Substitutions in a minibinder directed at the Tol-pal system-associated acyl-CoA thioesterase

The starting design was a 93-residue minibinder that laid its first strand alongside a strand of the target, the Tol-pal system-associated acyl-CoA thioesterase, and rested its helix on the neighboring surface. All structures were modeled, and every statement about binding is a computed prediction rather than a measurement.

Target sequence: MSAGTPESGRWSGGAHHLPVRVYYEDTDFTGIVYYANYLKFFERGRTDALRTAGLSHAELLKADPPVGFAVRKVTVEYHAPARIDDALIVETRFASLTGVRMGIAQSITRDGVLLASAEVEAVCIDLDGRPKRLPAGLKDALGKMAGG

Starting binder sequence: SNSVEVTEKARGETATAEVKWEGNQLTEVELKVKDPRGEVVKASASLKQDGDIVTVDVDRDGRKRSKTLDFTGYTQNRMAEEAAAHVAAIALQ

Computed backbone of the complex, before any changes:
Amino acid sequence: MSAGTPESGRWSGGAHHLPVRVYYEDTDFTGIVYYANYLKFFERGRTDALRTAGLSHAELLKADPPVGFAVRKVTVEYHAPARIDDALIVETRFASLTGVRMGIAQSITRDGVLLASAEVEAVCIDLDGRPKRLPAGLKDALGKMAGG
Amino acid sequence: SNSVEVTEKARGETATAEVKWEGNQLTEVELKVKDPRGEVVKASASLKQDGDIVTVDVDRDGRKRSKTLDFTGYTQNRMAEEAAAHVAAIALQ
């Protein structure tokens, strides 16, 4: 772990785990996380998972053609609120990879207790927003990290 | 388009928001709310976009709420996703 580098999440048990601390900027005036901000925690989990598998957004922009991922659908279940200063774990699993689409299952826990879960559909796109096939080797890269 | 579906488990309610976009413009928002029995609640949403500033308006069975969002620096896809998330969140408040 090098000095000055933000900490990454870790792969374990077929999933990626990202620690997240709740700050006031994530909450409303009562210190409870605003519903829409959970999507930001989920997004950080997905991004860190891809980065730690060698598939950072920056690396994907270097591909020929350059590509990125666009979220098409998010289904979220809220079970219990997160609060200021909570230490959360964002868990990310890449459940399916087909054609241009990636299905992602995520959860947010506090001390092992489920607070929220999500199902995410992402589409690989070019710089003009057009769907593109998933990058070659993406399944293998994610499989190596998950299967270890 | 971008779709966000939120289920609030303690109350058993579900809100689904879908935001459509073309180029740099959000063009449409659709909102559906279901109560704990799965019955559709009267609800609608609209949005207005001025550059990077988006105002979302939600009407749930006569209860009107509005939120203005600053998406400076966002890609269009992220803007659409977060606008949908805000519409769904407001509908469940």
């Amino acid at each position: 772990m090098s000095a000055g580098t933000p900490e990454s999440g870790r792969w374990s048990g077929g999933a990626h785990h990202l620690p997240v601390r709740v700050y006031y900027e994530d909450t409303d005036f009562t210190g409870i996380v605003y519903y829409a901000n959970y999507l930001k925690f989920f997004e950080r989990g997905r991004t860190d998972a891809l980065r730690t598998a060698g598939l950072s957004h920056a690396e994907l922009l270097k591909a020929d053609p350059p590509v990125g991922f666009a979220v098409r659908k998010v289904t979220v279940e809220y079970h219990a609120p997160a609060r200021i200063d909570d230490a959360l774990i964002v868990e990310t699993r890449f459940a399916s990879l087909t054609g241009v689409r990636m299905g992602i299952a995520q959860s947010i826990t506090r001390d092992g207790v489920l607070l929220a879960s999500a199902e995410v559909e992402a589409v690989c796109i070019d710089l003009d927003g057009r769907p593109k096939r998933l990058p070659a080797g993406l399944k293998d890269a994610l499989g190596k990290m998950a299967g270890g | 388009s971008n779709s966000v579906e939120v289920t609030e488990k303690a109350r058993g309610e579900t809100a689904t928001a879908e935001v459509k976009w073309e180029g740099n413009q959000l063009t449409e928002v659709e909102l559906k709310v279901k109560d704990p029995r799965g019955e559709v609640v009267k609800a609608s949403a609209s949005l207005k976009q001025d550059g990077d500033i988006v105002t979302v308006d939600v009407d749930r069975d006569g209860r009107k709420r509005s939120k203005t969002l600053d998406f400076t620096g966002y890609t269009q896809n992220r803007m659409a996703e977060e606008a949908a998330a805000h519409v769904a969140a407001i509908a469940l408040q």

Binder residues Ser3, Glu5, Thr7 and Lys9 formed backbone hydrogen bonds along the target strand from Arg72 to Tyr78. On the binder helix, Asn77 and Glu81 met target Val71, Glu82 lay against target Lys40, and Ala85, His86 and Ala89 covered a patch formed by target Tyr34, Tyr35, Ala36 and Leu39. Each round made substitutions in the best binder so far, termed the parent.

Round 1. Introducing Lys67Phe+Ala89Phe gave looser predicted binding. Both original residues had rested on target Tyr34, and neither replacement did. Phe67, on the sixth strand, found no lasting partner, while Phe89 lay against target Tyr35 and Ala36. Binder Ala85 also lost target Leu39. A large ring at position 89 may have propped the helix away, although the two substitutions were not separated.

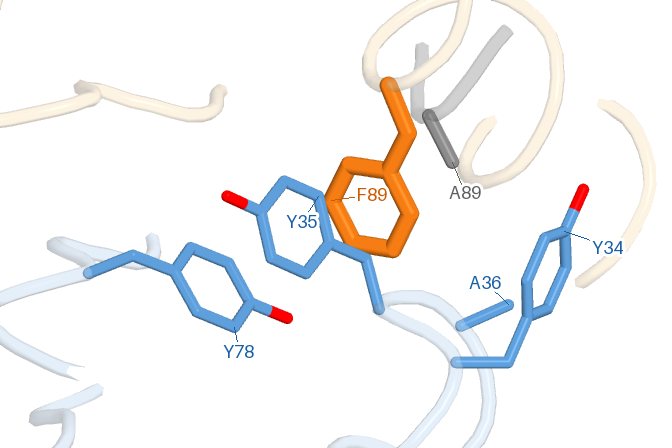
Ala89Phe, with the old side chain in gray, the new one in orange, and target Tyr34, Tyr35, Ala36 and Tyr78 in blue. These views use one predicted model apiece and draw its polar contacts as dashes; the description keeps to bonds found in a majority of the models.

Round 2. Ala89Ser was evaluated, and the computed verdict was neutral. Serine kept the contact with target Tyr35 but gave up the one with Tyr34. This helix position apparently tolerated a hydroxyl on a side chain that stayed small. The starting design remained the parent.

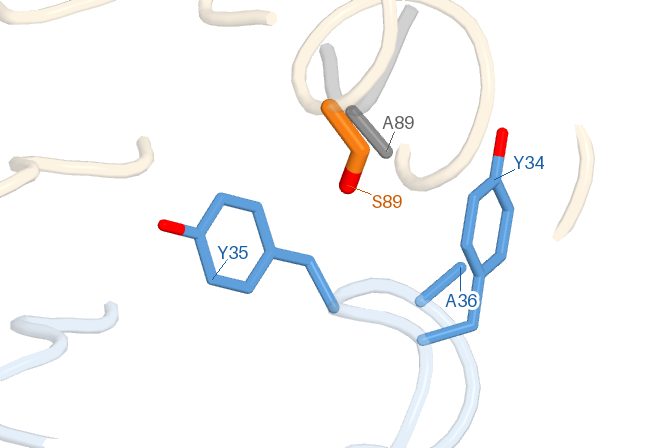
Ala89Ser beside target Tyr34, Tyr35 and Ala36.

Round 3. Relative to the parent, Ser3Met seemed to leave modeled complex formation unaffected. Methionine retained the backbone hydrogen bonds to target Arg72 and Val74 and added packing against Lys73, while binder Leu92 reached target Tyr35. These extra contacts brought no evident benefit, and the substitution was not kept.

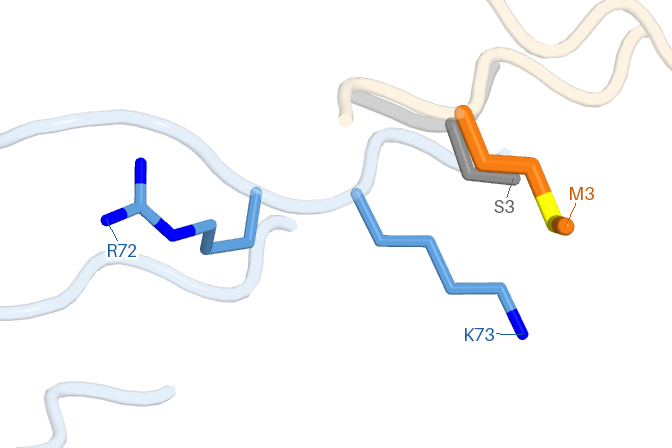
Ser3Met with target Arg72 and Lys73.

Round 4. The interface after Ser1Phe+Asn77Val was predicted to be less stable. The terminal residue only grazed the target in either form. Asn77 had touched target Ala70 and hydrogen-bonded to the Val71 backbone, whereas valine, which lacks a polar side-chain group and suits helices poorly, held no persistent contact. Binder Glu8 and Ala89 also lost target Tyr35 and Tyr34, respectively. Position 77 was the likelier cause, though it was not tested alone here.

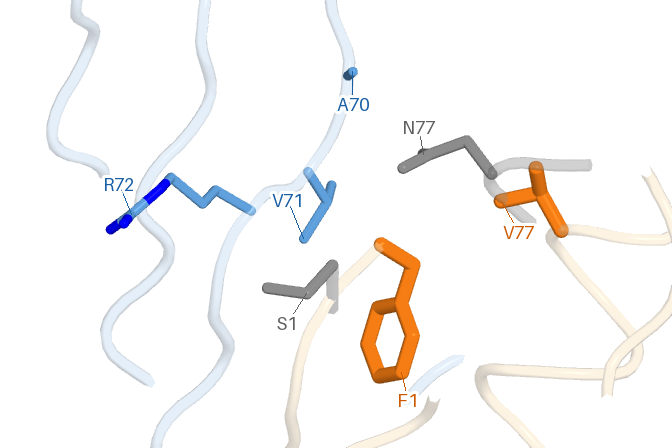
Ser1Phe+Asn77Val near target Ala70, Val71 and Arg72.

Round 5. The Val4Trp+His86Val variant was dropped, as it was predicted to bind worse. Val4 had only brushed the target, and tryptophan packed against target Val71 and Val74. Val86 still touched target Tyr34 but lacked the histidine's hydrogen bond to it and its contact with Ala36. The binder also moved, with Ser3 leaving the strand pairing and Thr7 bonding to target Val74. With two substitutions and an altered pose, no single cause could be assigned.

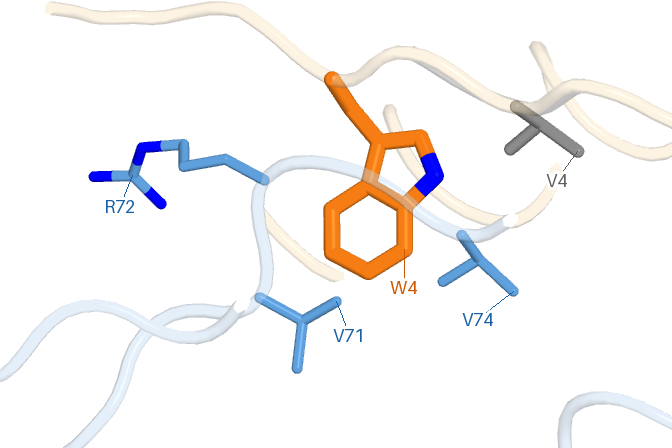
Val4Trp with target Val71, Arg72 and Val74, the old binder superimposed on the new pose.

Round 6. Introducing Ser3Ala gave tighter predicted binding, and this variant became the parent. Ala3 gave up the backbone hydrogen bonds to target Arg72 and Val74 and barely reached Arg72. The strand pairing slid by two residues: binder Glu5 now paired with target Arg72 and Val74 and formed a salt bridge with Lys73, while binder Thr7 bonded to target Val74. The gain probably came from this new register, since the alanine itself contributed almost no contact.

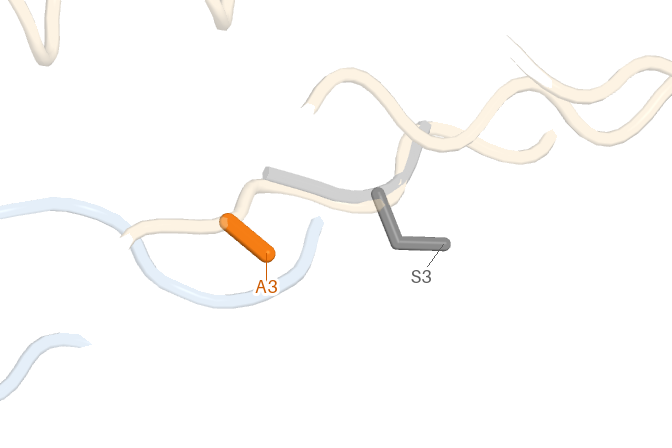
Ser3Ala, with the old binder superimposed on the new pose and no target residue near enough to be drawn.

Round 7. Asn77Gln+Glu82Phe was evaluated, and the computed verdict was a gain. Gln77 lost the hydrogen bond to the target Val71 backbone but kept Ala70 and, being longer, reached Ile125. Glu82 had only skimmed target Lys40 in the parent, whereas Phe82 packed against both Leu39 and Lys40. An aromatic ring plausibly suited the leucine and the hydrocarbon stem of the lysine. Either substitution could have supplied the benefit, and both were carried forward.

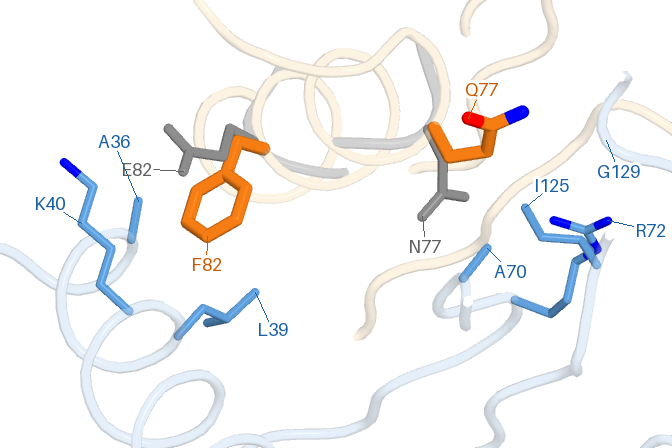
Asn77Gln+Glu82Phe among target residues including Leu39, Lys40, Ala70 and Ile125.

Round 8. Relative to the new parent, His86Leu seemed to disfavor complex formation in the model. Histidine had hydrogen-bonded to target Tyr34 and packed against Tyr34 and Ala36, but leucine maintained no contact. Farther along the helix, binder Ala89 lost target Tyr34 and binder Leu92 lost target Tyr35. This suggested that the polar side chain had helped seat that end of the helix.

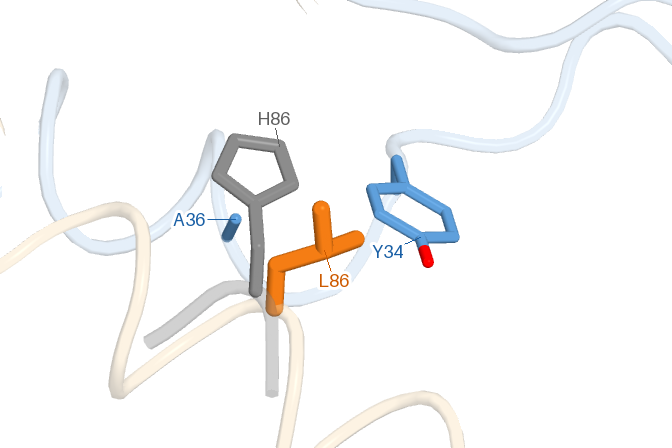
His86Leu beside target Tyr34 and Ala36.

Round 9. The modeled interface after Glu5Asp was plausibly as stable as before. The shorter side chain no longer lay against target Lys73, but the backbone hydrogen bonds to Arg72 and Val74 persisted. The main chain therefore appeared to matter most at this position. The parent was retained.

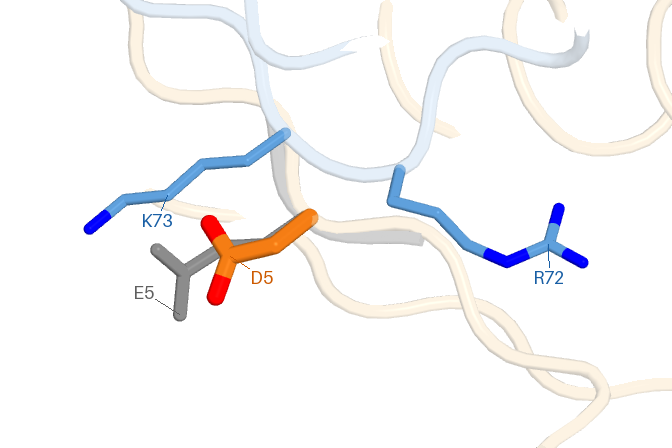
Glu5Asp with target Arg72 and Lys73.

Round 10. The His86Asn variant showed neither gain nor loss in predicted binding and was not adopted. Asparagine lost the packing against target Tyr34 and Ala36 yet preserved the hydrogen bond to Tyr34. Set beside the result for leucine, which is similar in size but nonpolar, this implied that the hydrogen bond mattered more than the histidine ring.

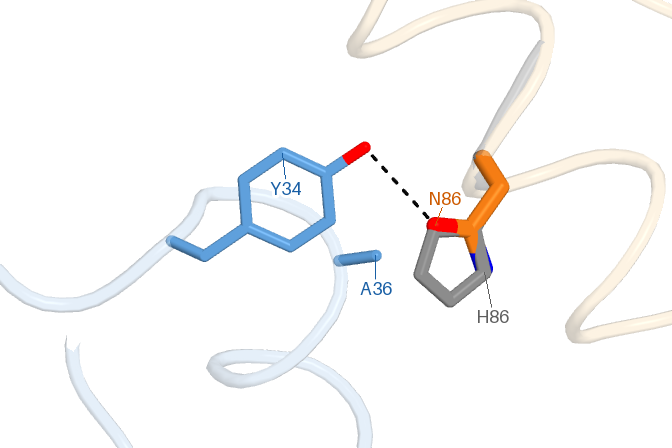
His86Asn beside target Tyr34 and Ala36.

Round 11. Introducing Glu5Ile+Phe82Asp gave looser predicted binding. Ile5 reproduced the glutamate's backbone pairing and its contact with target Lys73. Asp82, however, lost target Leu39 and scarcely met Lys40, despite its complementary charge. Binder Gln77 also exchanged its contact with target Ile125 for a hydrogen bond to the Val71 backbone. Lost nonpolar packing at position 82 was the most plausible explanation, although that substitution was not isolated.

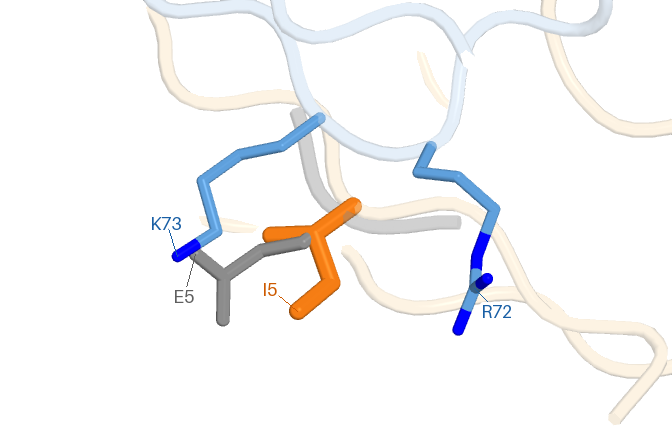
Glu5Ile with target Arg72 and Lys73.

Round 12. Ala3Val+Lys9Arg was evaluated, and the computed verdict was neutral. Val3, like alanine, made only glancing contact with target Arg72. Arg9 kept the backbone bonds to target Val76 and Tyr78 and added a salt bridge to Glu77, which lysine had merely touched. Surface ion pairs often yield little because water competes for both charges, and that may have applied here. Neither substitution was kept.

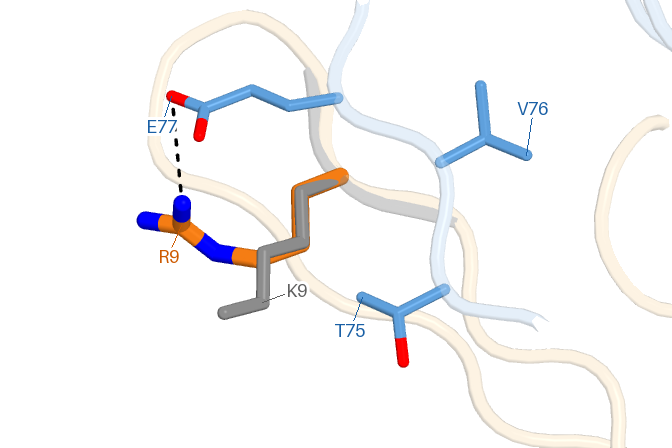
Lys9Arg alongside target Thr75, Val76 and Glu77.

Round 13. Relative to the parent, Glu81Lys+Ala89Gln was predicted to disfavor complex formation. Glu81 had packed against target Leu39 and Val71, close to the like-charged Glu43. Lysine formed a salt bridge with Glu43 but lost Leu39 and approached target Arg46, trading one repulsion for another. Gln89 kept target Tyr35 and bonded to the Ala36 backbone but left Tyr34. Binder His86 lost its hydrogen bond to that tyrosine, and binder Gln77 and Leu92 lost packing contacts. Either substitution may have unsettled the helix.

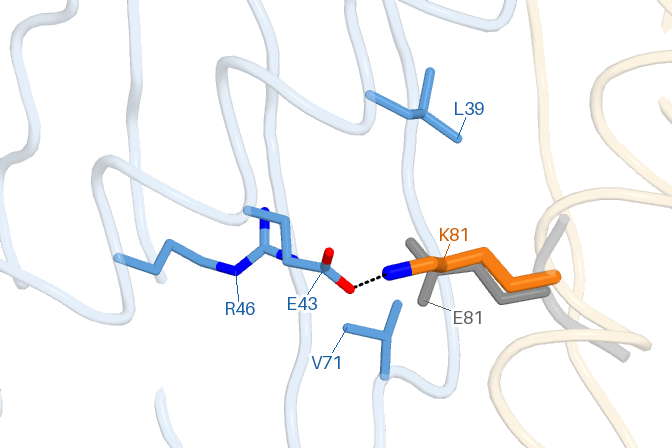
Glu81Lys among target Leu39, Glu43, Arg46 and Val71.

Round 14. The interface after Glu5Met was expected to be about as stable as before. Methionine made the same backbone bonds to target Arg72 and Val74 and likewise lay against Lys73. A negative charge thus seemed dispensable at binder position 5, even beside two basic target residues. The parent was unchanged.

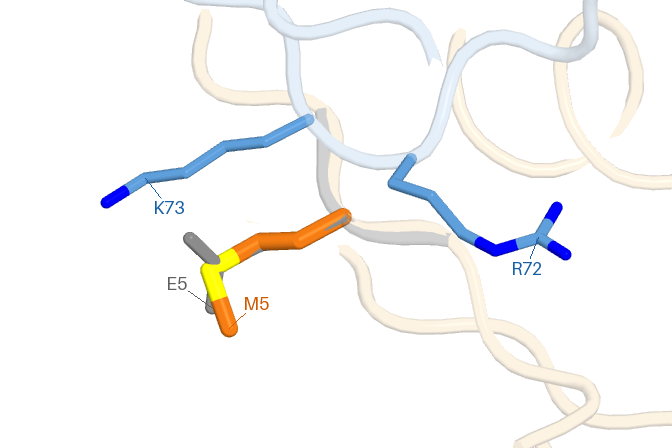
Glu5Met with target Arg72 and Lys73.

Round 15. The Glu8Asp variant was set aside, with weaker predicted binding. Glu8 had rested on target Tyr78, whereas the shorter aspartate hydrogen-bonded to target Tyr35. The strand slipped back toward its starting register: binder Ala3 paired with target Arg72 and Val74, binder Glu5 lost its bond to Arg72, and binder Val4 left target Val71 and Arg72. The longer side chain may have helped hold the register adopted in round 6.

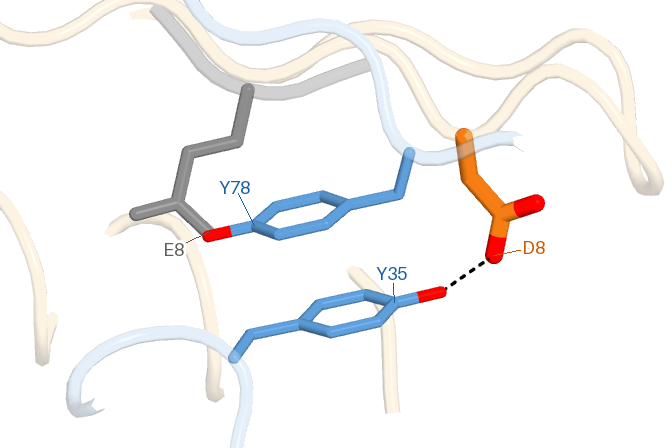
Glu8Asp with target Tyr35 and Tyr78, the old binder superimposed on the new pose.

Round 16. Introducing Gln77Asp left predicted binding steady. Aspartate kept target Ala70, lost Ile125 and formed a salt bridge with Arg72, against which binder Trp21 now also packed. The new interactions may have offset the lost nonpolar contact. Glutamine was retained.

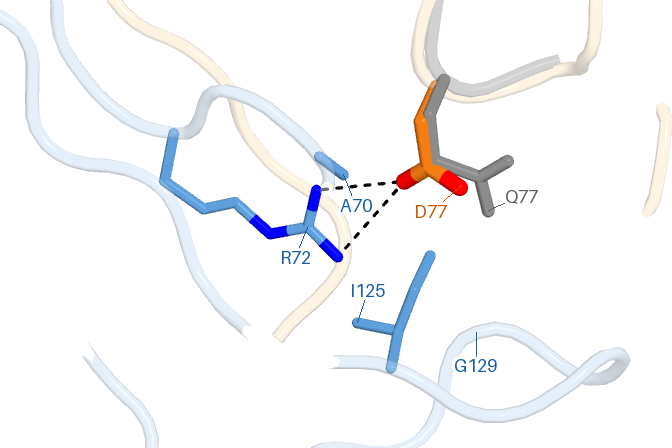
Gln77Asp near target Ala70, Arg72, Ile125 and Gly129.

Round 17. Lys9Ser was evaluated, and the computed verdict was neutral. Serine preserved the backbone bonds to target Val76 and Tyr78 and the contact with Glu77, while binder Glu8 gained a hydrogen bond to target Tyr78. Together with round 12, this suggested that position 9 needed neither length nor positive charge. The substitution was not carried forward.

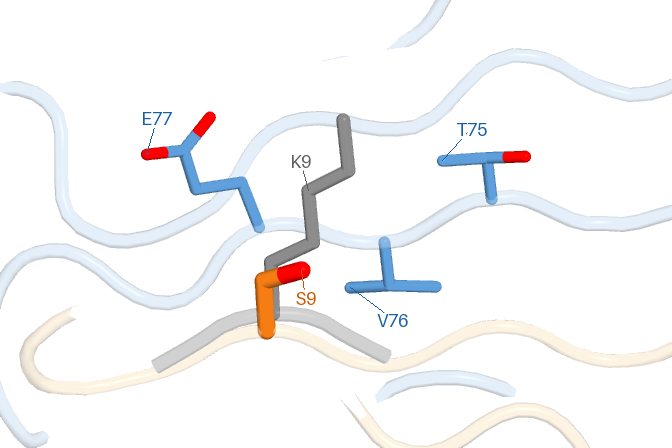
Lys9Ser alongside target Thr75, Val76 and Glu77.

The best design in the series was the round 7 variant, which carried Ser3Ala+Asn77Gln+Glu82Phe. It was predicted to bind far better than the starting design, and its interface was modeled with confidence.

Final binder sequence: SNAVEVTEKARGETATAEVKWEGNQLTEVELKVKDPRGEVVKASASLKQDGDIVTVDVDRDGRKRSKTLDFTGYTQQRMAEFAAAHVAAIALQ

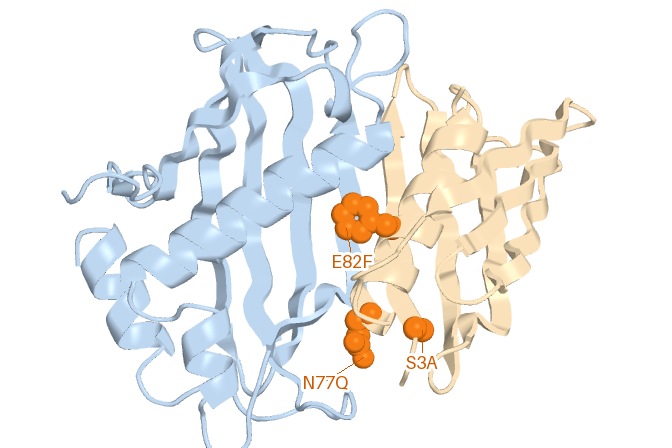
The whole final complex, with the target in pale blue, the binder in pale orange and the side chains that differ from the start as orange spheres.

Overall, the predictions favored a binder strand whose positions 5, 7 and 9 paired with the target backbone from Arg72 to Tyr78. Register seemed to matter more than side-chain identity at positions 5 and 9, since the former accepted aspartate or methionine and the latter arginine or serine. The preferred arrangement went with alanine or valine at binder position 3 and with glutamate at position 8, against target Tyr78. It was not sufficient by itself, as a similar shift accompanied the loss in round 5.

On the binder helix, the predictions favored a polar residue at position 77, either glutamine reaching target Ile125 or aspartate pairing with target Arg72. Phenylalanine at position 82, over target Leu39 and Lys40, also appeared favorable, although it was never varied alone. Position 86 called for a hydrogen-bonding partner for target Tyr34, such as histidine or asparagine, and position 89 for a small residue against target Tyr35. The clearest substitutions to avoid were leucine at binder position 86 and aspartate at position 8. Paired substitutions also argued, less directly, against valine at 77 or 86, lysine at 81, aspartate at 82 and bulky side chains at 89.